Student: The target is the bacterial toxin 50 domain-containing protein from Staphylococcus: MKGKQTPSYTLLKNDELNKMLNQKFGTGRLIIENERKWKNKEIINFGQIIGKYYIDGKFIETKWGTVHYSKTGSHIIPNGKEGK

The starting nanobody, numbered sequentially, is: QVQLVESGGGVVQPGRSLRLSCAASGSNFRIKGAGWYRQAPGKQRELVASINFNGGSTNYADSVKGRFTISRDNSKNTMYLQMNSLKPEDTAVYYCYALVNPSGNSFFGYLEYYWGQGTQVTVSS

A model of the two together, with the target as the first chain:
Amino acid sequence: MKGKQTPSYTLLKNDELNKMLNQKFGTGRLIIENERKWKNKEIINFGQIIGKYYIDGKFIETKWGTVHYSKTGSHIIPNGKEGK
Amino acid sequence: QVQLVESGGGVVQPGRSLRLSCAASGSNFRIKGAGWYRQAPGKQRELVASINFNGGSTNYADSVKGRFTISRDNSKNTMYLQMNSLKPEDTAVYYCYALVNPSGNSFFGYLEYYWGQGTQVTVSS
């Protein structure tokens, strides 16, 4: 049986990620349900490597991340191109 | 709280231009990012153009690059979409959207999403 794999992770410090996000938020693809309900998520190409994501047994560097917005803050989950 | 009103849509011939406006109104808010989606009959909404109000970074769909330009006027809380060299494929309802800090709070993660009612653009001979 194969063990559980670690989730995606960022390679940059929070201050650097927040600076990049501050320059890029709103320019990506908003995740909208039923054409009107924003899910407080946005997929952004940050233009530089921000982290790694796990697919097909390996960790891959990525410029892409899904931003999760909340009233207490936001965080970035690295993922494949266009949120894959 | 915040209302978005689009204007500038209409019926035009191919090759012509239109300028869409999106005006935001309300009390005690700050726009942090905005853009335009469009939806043609039978198709999913497509992000057309977007702009970050902090740094001015923009993004465009490949199908409109070089023809459309998004801009803003912060003093009027208004965003514009200049649409040049219009094609029949640009026919759609165009919706503006905005990500807004509704209390003027500078805390980055506190954003609300607002969506306009849409304006029809029809490009046909």
């Amino acid at each position: 049986m194969k063990g559980k794999q670690t989730p995606s992770y960022t390679l940059l410090k929070n201050d650097e990620l927040n600076k990049m996000l501050n320059q890029k938020f709103g320019t990506g693809r908003l995740i909208i349900e039923n054409e009107r309900k924003w899910k407080n998520k946005e997929i952004i190409n940050f233009g530089q490597i921000i982290g790694k994501y796990y697919i097909d047994g390996k960790f891959i560097e990525t410029k892409w991340g899904t931003v999760h917005y909340s009233k207490t803050g936001s965080h970035i989950i690295p993922n494949g191109k266009e949120g894959k | 709280q915040v209302q978005l009103v689009e204007s500038g849509g209409g019926v035009v011939q191919p090759g012509r231009s239109l300028r869409l406006s999106c005006a935001a109104s309300g009390s005690n808010f700050r726009i942090k990012g905005a853009g335009w989606y469009r939806q043609a009959p039978g198709k999913q909404r497509e992000l057309v153009a977007s702009i970050n109000f902090n740094g001015g970074s923009t993004n465009y769909a490949d199908s409109v690059k070089g023809r459309f330009t998004i801009s803003r006027d912060n003093s009027k809380n208004t965003m514009y979409l200049q649409m040049n060299s219009l094609k029949p494929e640009d026919t759609a309802v165009y919706y503006c959207y905005a990500l807004v800090n509704p209390s003027g709070n500078s805390f980055f993660g506190y954003l609300e999403y607002y969506w306009g009612q849409g304006t029809q653009v029809t490009v046909s001979s």

Tutor: All the structures and binding effects here come from computation, not measurement.

Student: What do G55S and Y110V do in the first step?

Tutor: Predicted affinity increases, and both are kept. In CDR2, Ser55 hydrogen-bonds to the backbone of target Gln23, where glycine made no lasting contact. In CDR3, Val110 gives up tyrosine's contact with target Lys71. The new bond may explain the gain, but neither change is tested alone.

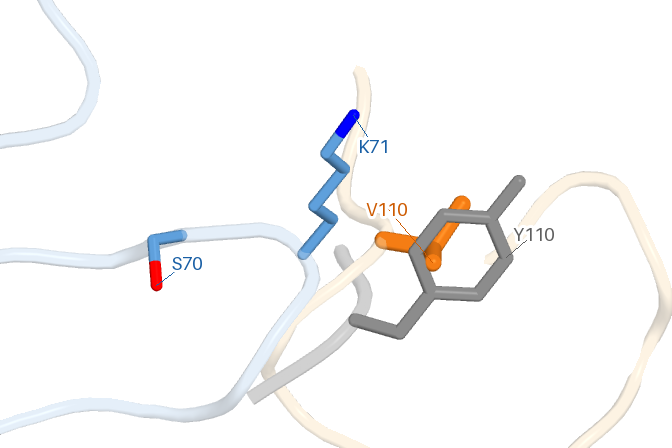
Y110V near target Ser70 and Lys71, with the old side chain gray, the new one orange and target residues blue. Each close-up shows one of several predicted models, with close polar atoms joined by dashes; the discussion ignores those that don't recur across predictions.

Student: What about N52R with L99Y?

Tutor: Predicted affinity decreases sharply. Binder Asn52 bonded to the target backbone at Asn22, Gln23 and Phe25, while Leu99 lay against target Leu30 and Trp38. The larger replacements may not fit, but the variant cannot be placed reliably enough to tell.

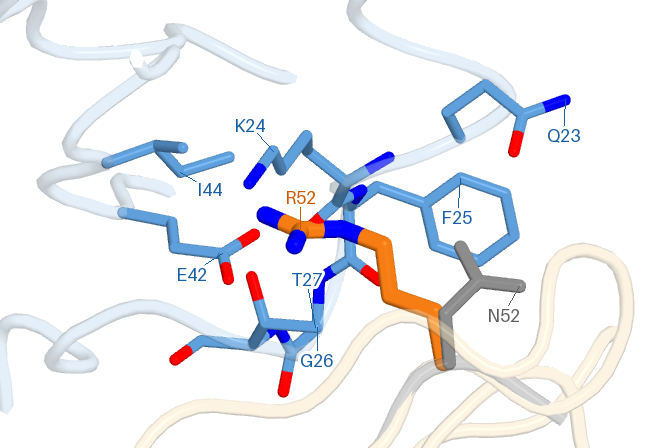
N52R laid onto the earlier pose, near target Gln23, Phe25 and Thr27.

Student: And S57F?

Tutor: It gives a better predicted binder and is carried forward. This CDR2 serine only grazed target Gln23 and Thr27. Phenylalanine rests against both and reaches Lys24, probably covering the nonpolar parts of these polar side chains.

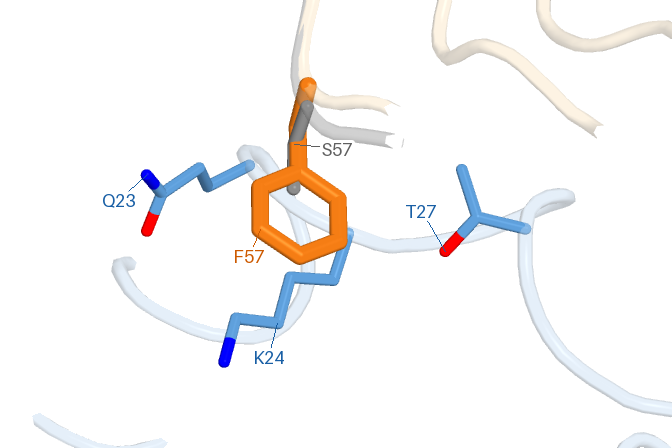
S57F beside target Gln23, Lys24 and Thr27.

Student: How do S50M, Y97D, L99F and F107Y fare together?

Tutor: The calculation strongly disfavors them. The binder shifts, losing the hydrogen bonds from Ser50 and Tyr97 to the backbone of target Thr27 and Gly26. Met50 meets target Gly26 and Leu30, and Phe99 meets Phe25 and Trp38, but Asp97 disengages and Tyr107 hardly reaches the target. The lost bonds may matter, though no single change can be blamed.

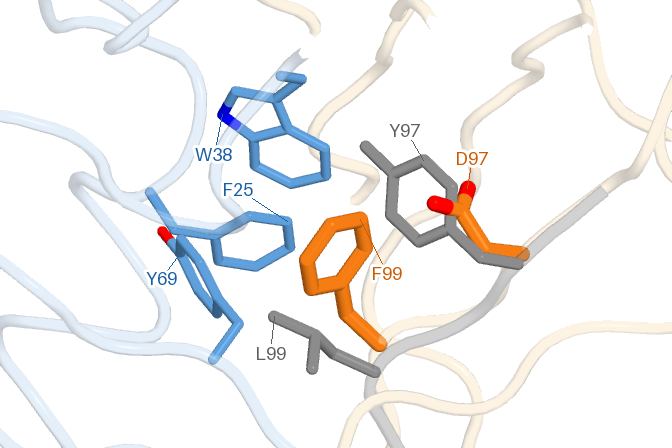
L99F and Y97D near target Phe25, Trp38 and Tyr69, with the old binder laid onto the new pose.

Student: What happens with F108S?

Tutor: Predicted affinity is about the same, so the change is not kept. This CDR3 ring only brushed target Ser70, and serine makes no stable contact, so there was apparently little to lose.

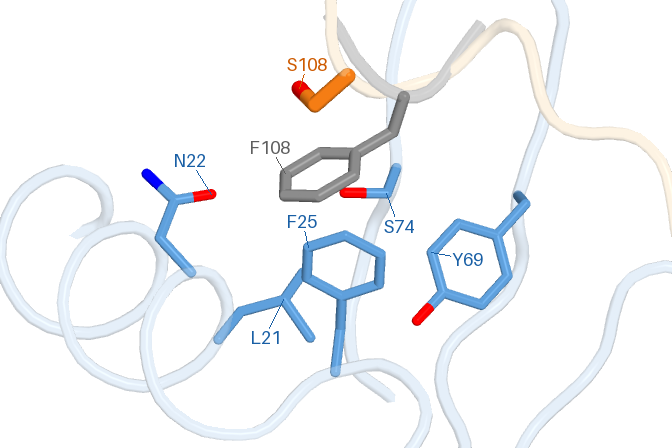
F108S with target Leu21, Asn22, Phe25, Tyr69 and Ser74.

Student: And F57Q?

Tutor: That makes a poorer predicted binder. Glutamine hydrogen-bonds to target Gln23 and Lys24 but loses the ring's snug fit against Lys24 and Thr27. Surface hydrogen bonds compete with water, so they may not repay that loss.

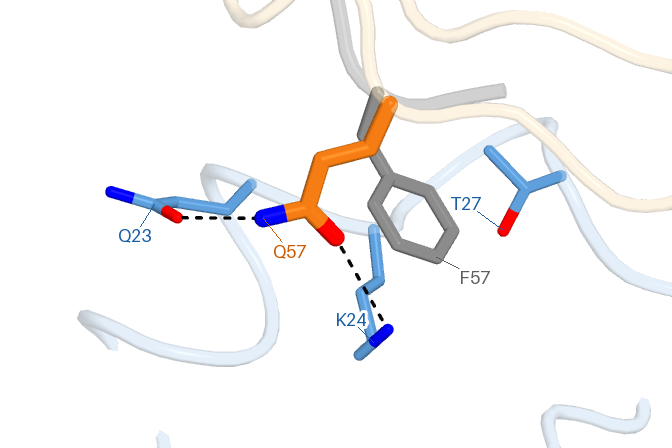
F57Q beside target Gln23, Lys24 and Thr27.

Student: What comes of A34L with Y97L?

Tutor: The pair is computed to be very unfavorable. Leu97 still touches target Leu30 but lacks the hydroxyl that bonded to Gly26, and Leu34 in CDR1 finds no partner. Binder Tyr113 also loses target Leu30 and Ile32, and new contacts elsewhere apparently fail to compensate.

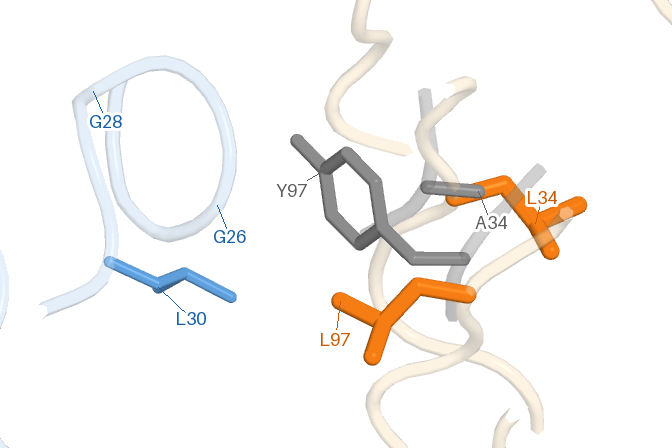
Y97L and A34L near target Gly26, Gly28 and Leu30.

Student: How about F108P and Y113L?

Tutor: The calculation favors them, and both join the best design so far. Leu113 meets target Leu30, Ile32 and Trp38, as tyrosine did, while Pro108 has no persistent contact and binder Leu99 loses target Leu30. Leucine suits that hydrophobic patch and proline may stiffen CDR3, but the contacts do not explain the gain.

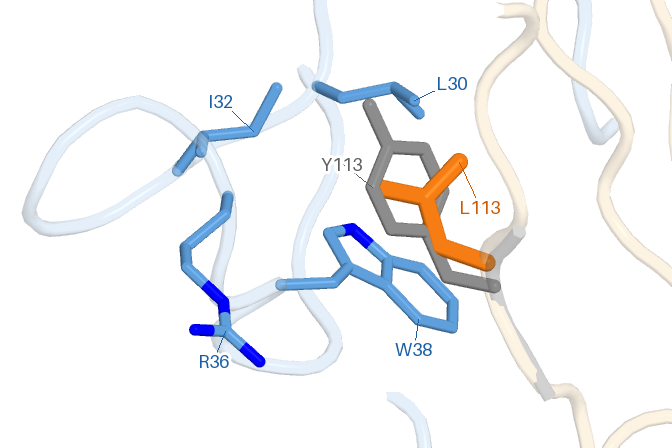
Y113L among target Leu30, Ile32, Arg36 and Trp38.

Student: And N59S with Y97Q?

Tutor: Predicted affinity decreases greatly. Both positions lose their hydrogen bonds to the target backbone, at Thr27 and Gly26 respectively, and Gln97 scarcely reaches target Leu30. Framework Tyr37 and Arg45 lose their bonds to the target backbone too. The replacements are polar, but perhaps too short.

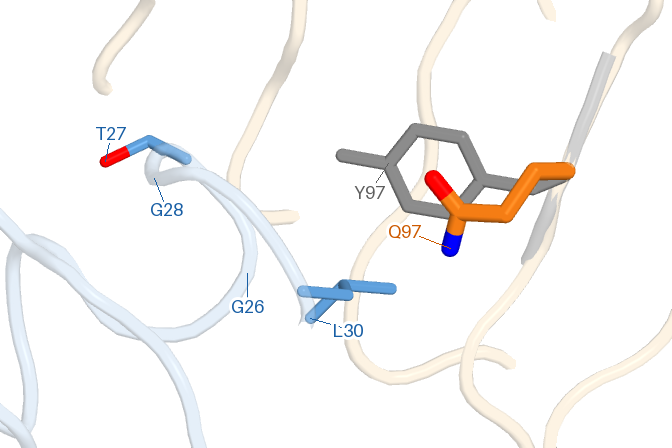
Y97Q near target Gly26, Thr27, Gly28 and Leu30.

Student: What do S50W and I51T do?

Tutor: They give a far poorer predicted binder, which sits differently on the target. Trp50 trades serine's bond to target Thr27 for contact with Gly26 and Trp38, while binder position 51 remains marginal. Tryptophan may be too bulky for the original arrangement.

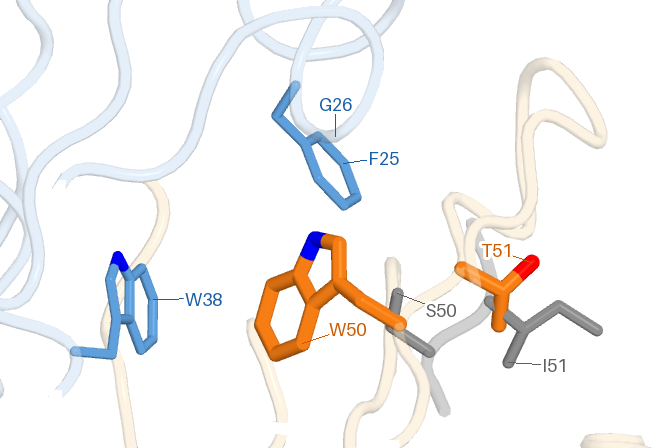
S50W and I51T near target Phe25, Gly26 and Trp38, with the old binder laid onto the new pose.

Student: What about P108N?

Tutor: The calculation is essentially indifferent, so proline stays. Asparagine only skims target Lys71, suggesting again that this position tolerates quite different side chains.

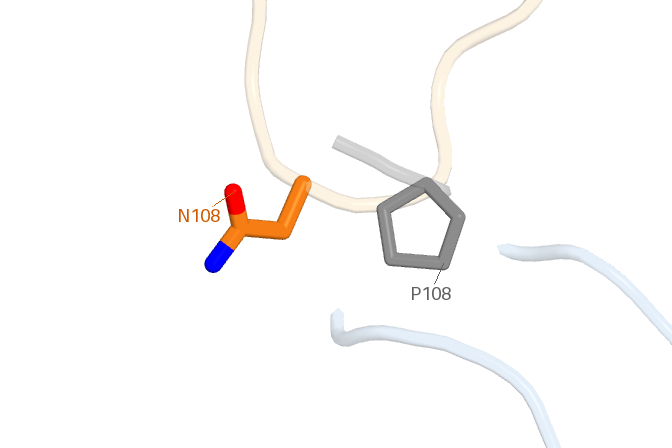
P108N, with the old binder laid onto the new pose and no target residue close enough to draw.

Student: How does the step with K32R, G33W, Y97F and F107W turn out?

Tutor: It is strongly disfavored by the calculation, and no dependable arrangement emerges. Previously, binder Lys32 rested on target Phe25, with Gly33 and Phe107 lightly touching the same stretch. Tryptophans could crowd it, and Phe97 cannot supply tyrosine's bond to target Gly26, but these effects cannot be separated.

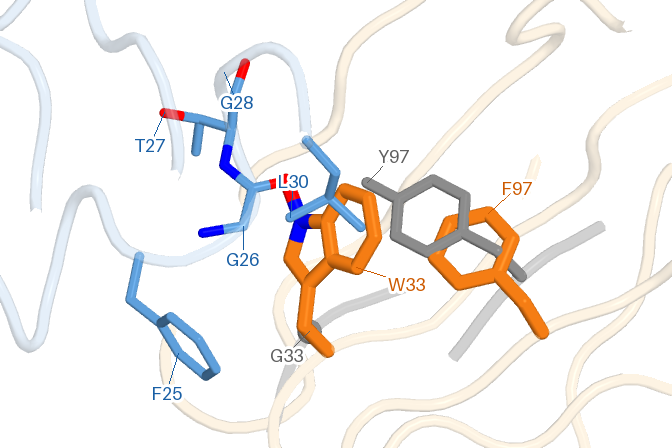
G33W and Y97F with target Phe25, Gly26 and Leu30.

Student: And S55Y with P108A?

Tutor: Predicted affinity decreases. Tyr55 lies against target Asn22 and Gln23 but forfeits serine's backbone bond, and nearby Phe57 loses target Lys24 and Thr27. Ala108 merely grazes target Ser70 and Lys71, so the disturbance in CDR2 seems the likelier cause.

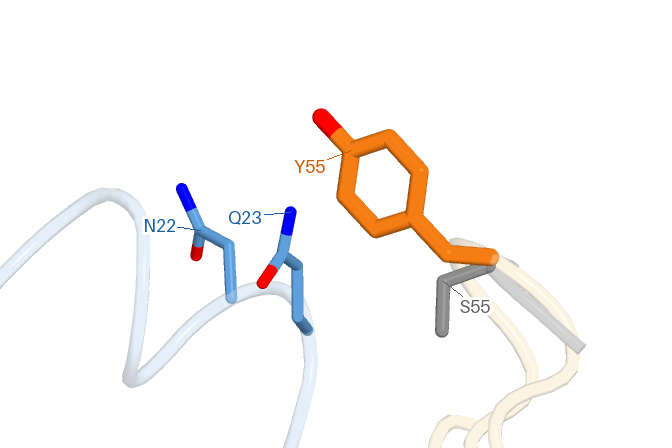
S55Y beside target Asn22 and Gln23.

Student: What does V110P do?

Tutor: Predicted affinity hardly moves, and valine stays. In the best design so far, Val110 leans on target Lys71. Proline loosens that contact, apparently at little net cost.

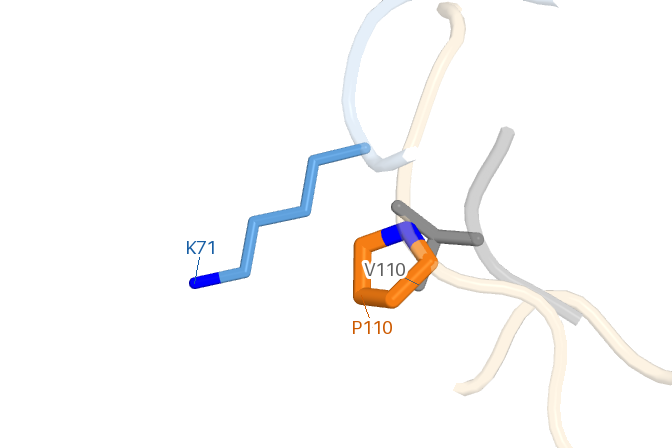
V110P beside target Lys71.

Student: What about S50A, L99F, G109K and E112P?

Tutor: Together they are computed to be favorable, and all are kept. Where Leu99 reached only target Trp38, Phe99 also covers Phe25, Gly26 and Leu30. Lys109 lies along target Lys71, Thr72 and Gly73, a stretch glycine only brushed. Ala50 stays against target Thr27 without serine's hydrogen bond, and Pro112, like the glutamate, has no lasting contact. Broader packing plausibly outweighs the lost bond, though no change can take individual credit.

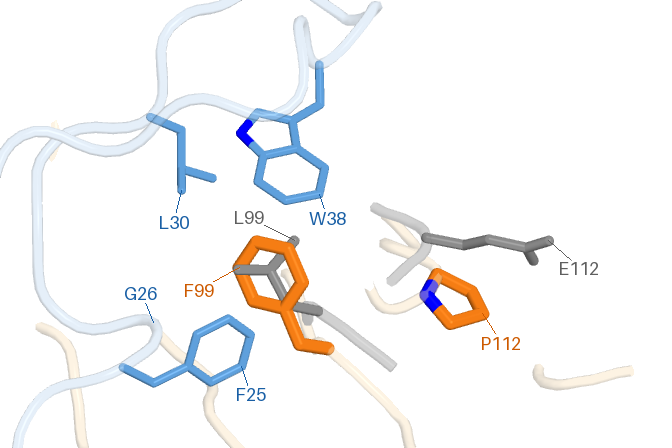
L99F and E112P with target Phe25, Gly26, Leu30 and Trp38.

Student: And G33D with F57L?

Tutor: The result is a poorer predicted binder. Leu57 contacts target Gln23 instead of Lys24 and Thr27. Asp33 presses against target Phe25 and Gly26, and binder Asn52 loses its bond to Phe25. Either removing the ring or placing a charge against a nonpolar surface could be responsible.

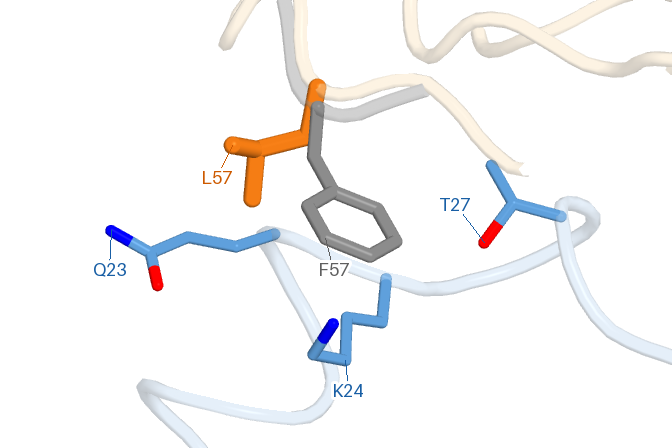
F57L beside target Gln23, Lys24 and Thr27.

Student: Which design is best overall?

Tutor: The one carrying S50A, G55S, S57F, L99F, F108P, G109K, Y110V, E112P and Y113L. It is a far better predicted binder than the start, with a confidently modelled interface: QVQLVESGGGVVQPGRSLRLSCAASGSNFRIKGAGWYRQAPGKQRELVAAINFNSGFTNYADSVKGRFTISRDNSKNTMYLQMNSLKPEDTAVYYCYAFVNPSGNSFPKVLPLYWGQGTQVTVSS

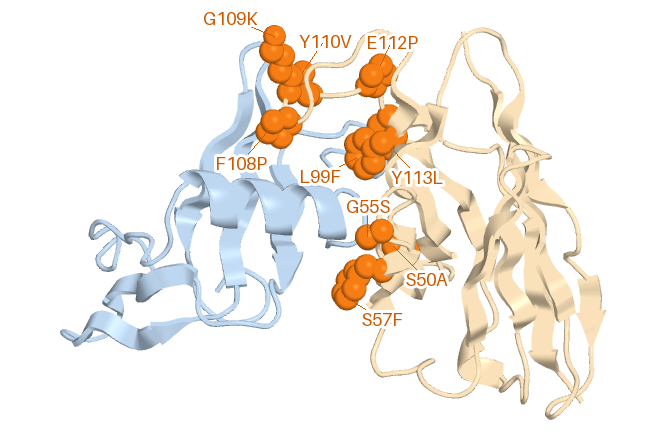
The final complex, with the target pale blue, the binder pale orange and side chains that differ from the start as orange spheres.

Student: So what does this target want from a binder?

Tutor: The predictions favor hydrogen bonds to its exposed backbone between Asn22 and Leu30, supplied by binder Asn52, Ser55, Asn59, Tyr97 and framework Tyr37. Around these, they favor nonpolar contact. An aromatic ring at binder position 57, over target Lys24 and Thr27, has the clearest support, beating both serine and glutamine in single changes. The best design also sets Phe99, Val110 and Leu113 against target Trp38, and Lys109 along target Lys71 to Gly73. Binder position 108 is permissive.

The predictions argue for keeping position 50 small and for avoiding bulky residues at 52 and 55, or replacement of Gly33. Every variant lacking Tyr97, which both bonds to target Gly26 and covers Leu30, is a far poorer predicted binder. These cautions all come from combined changes, so each remains an inference.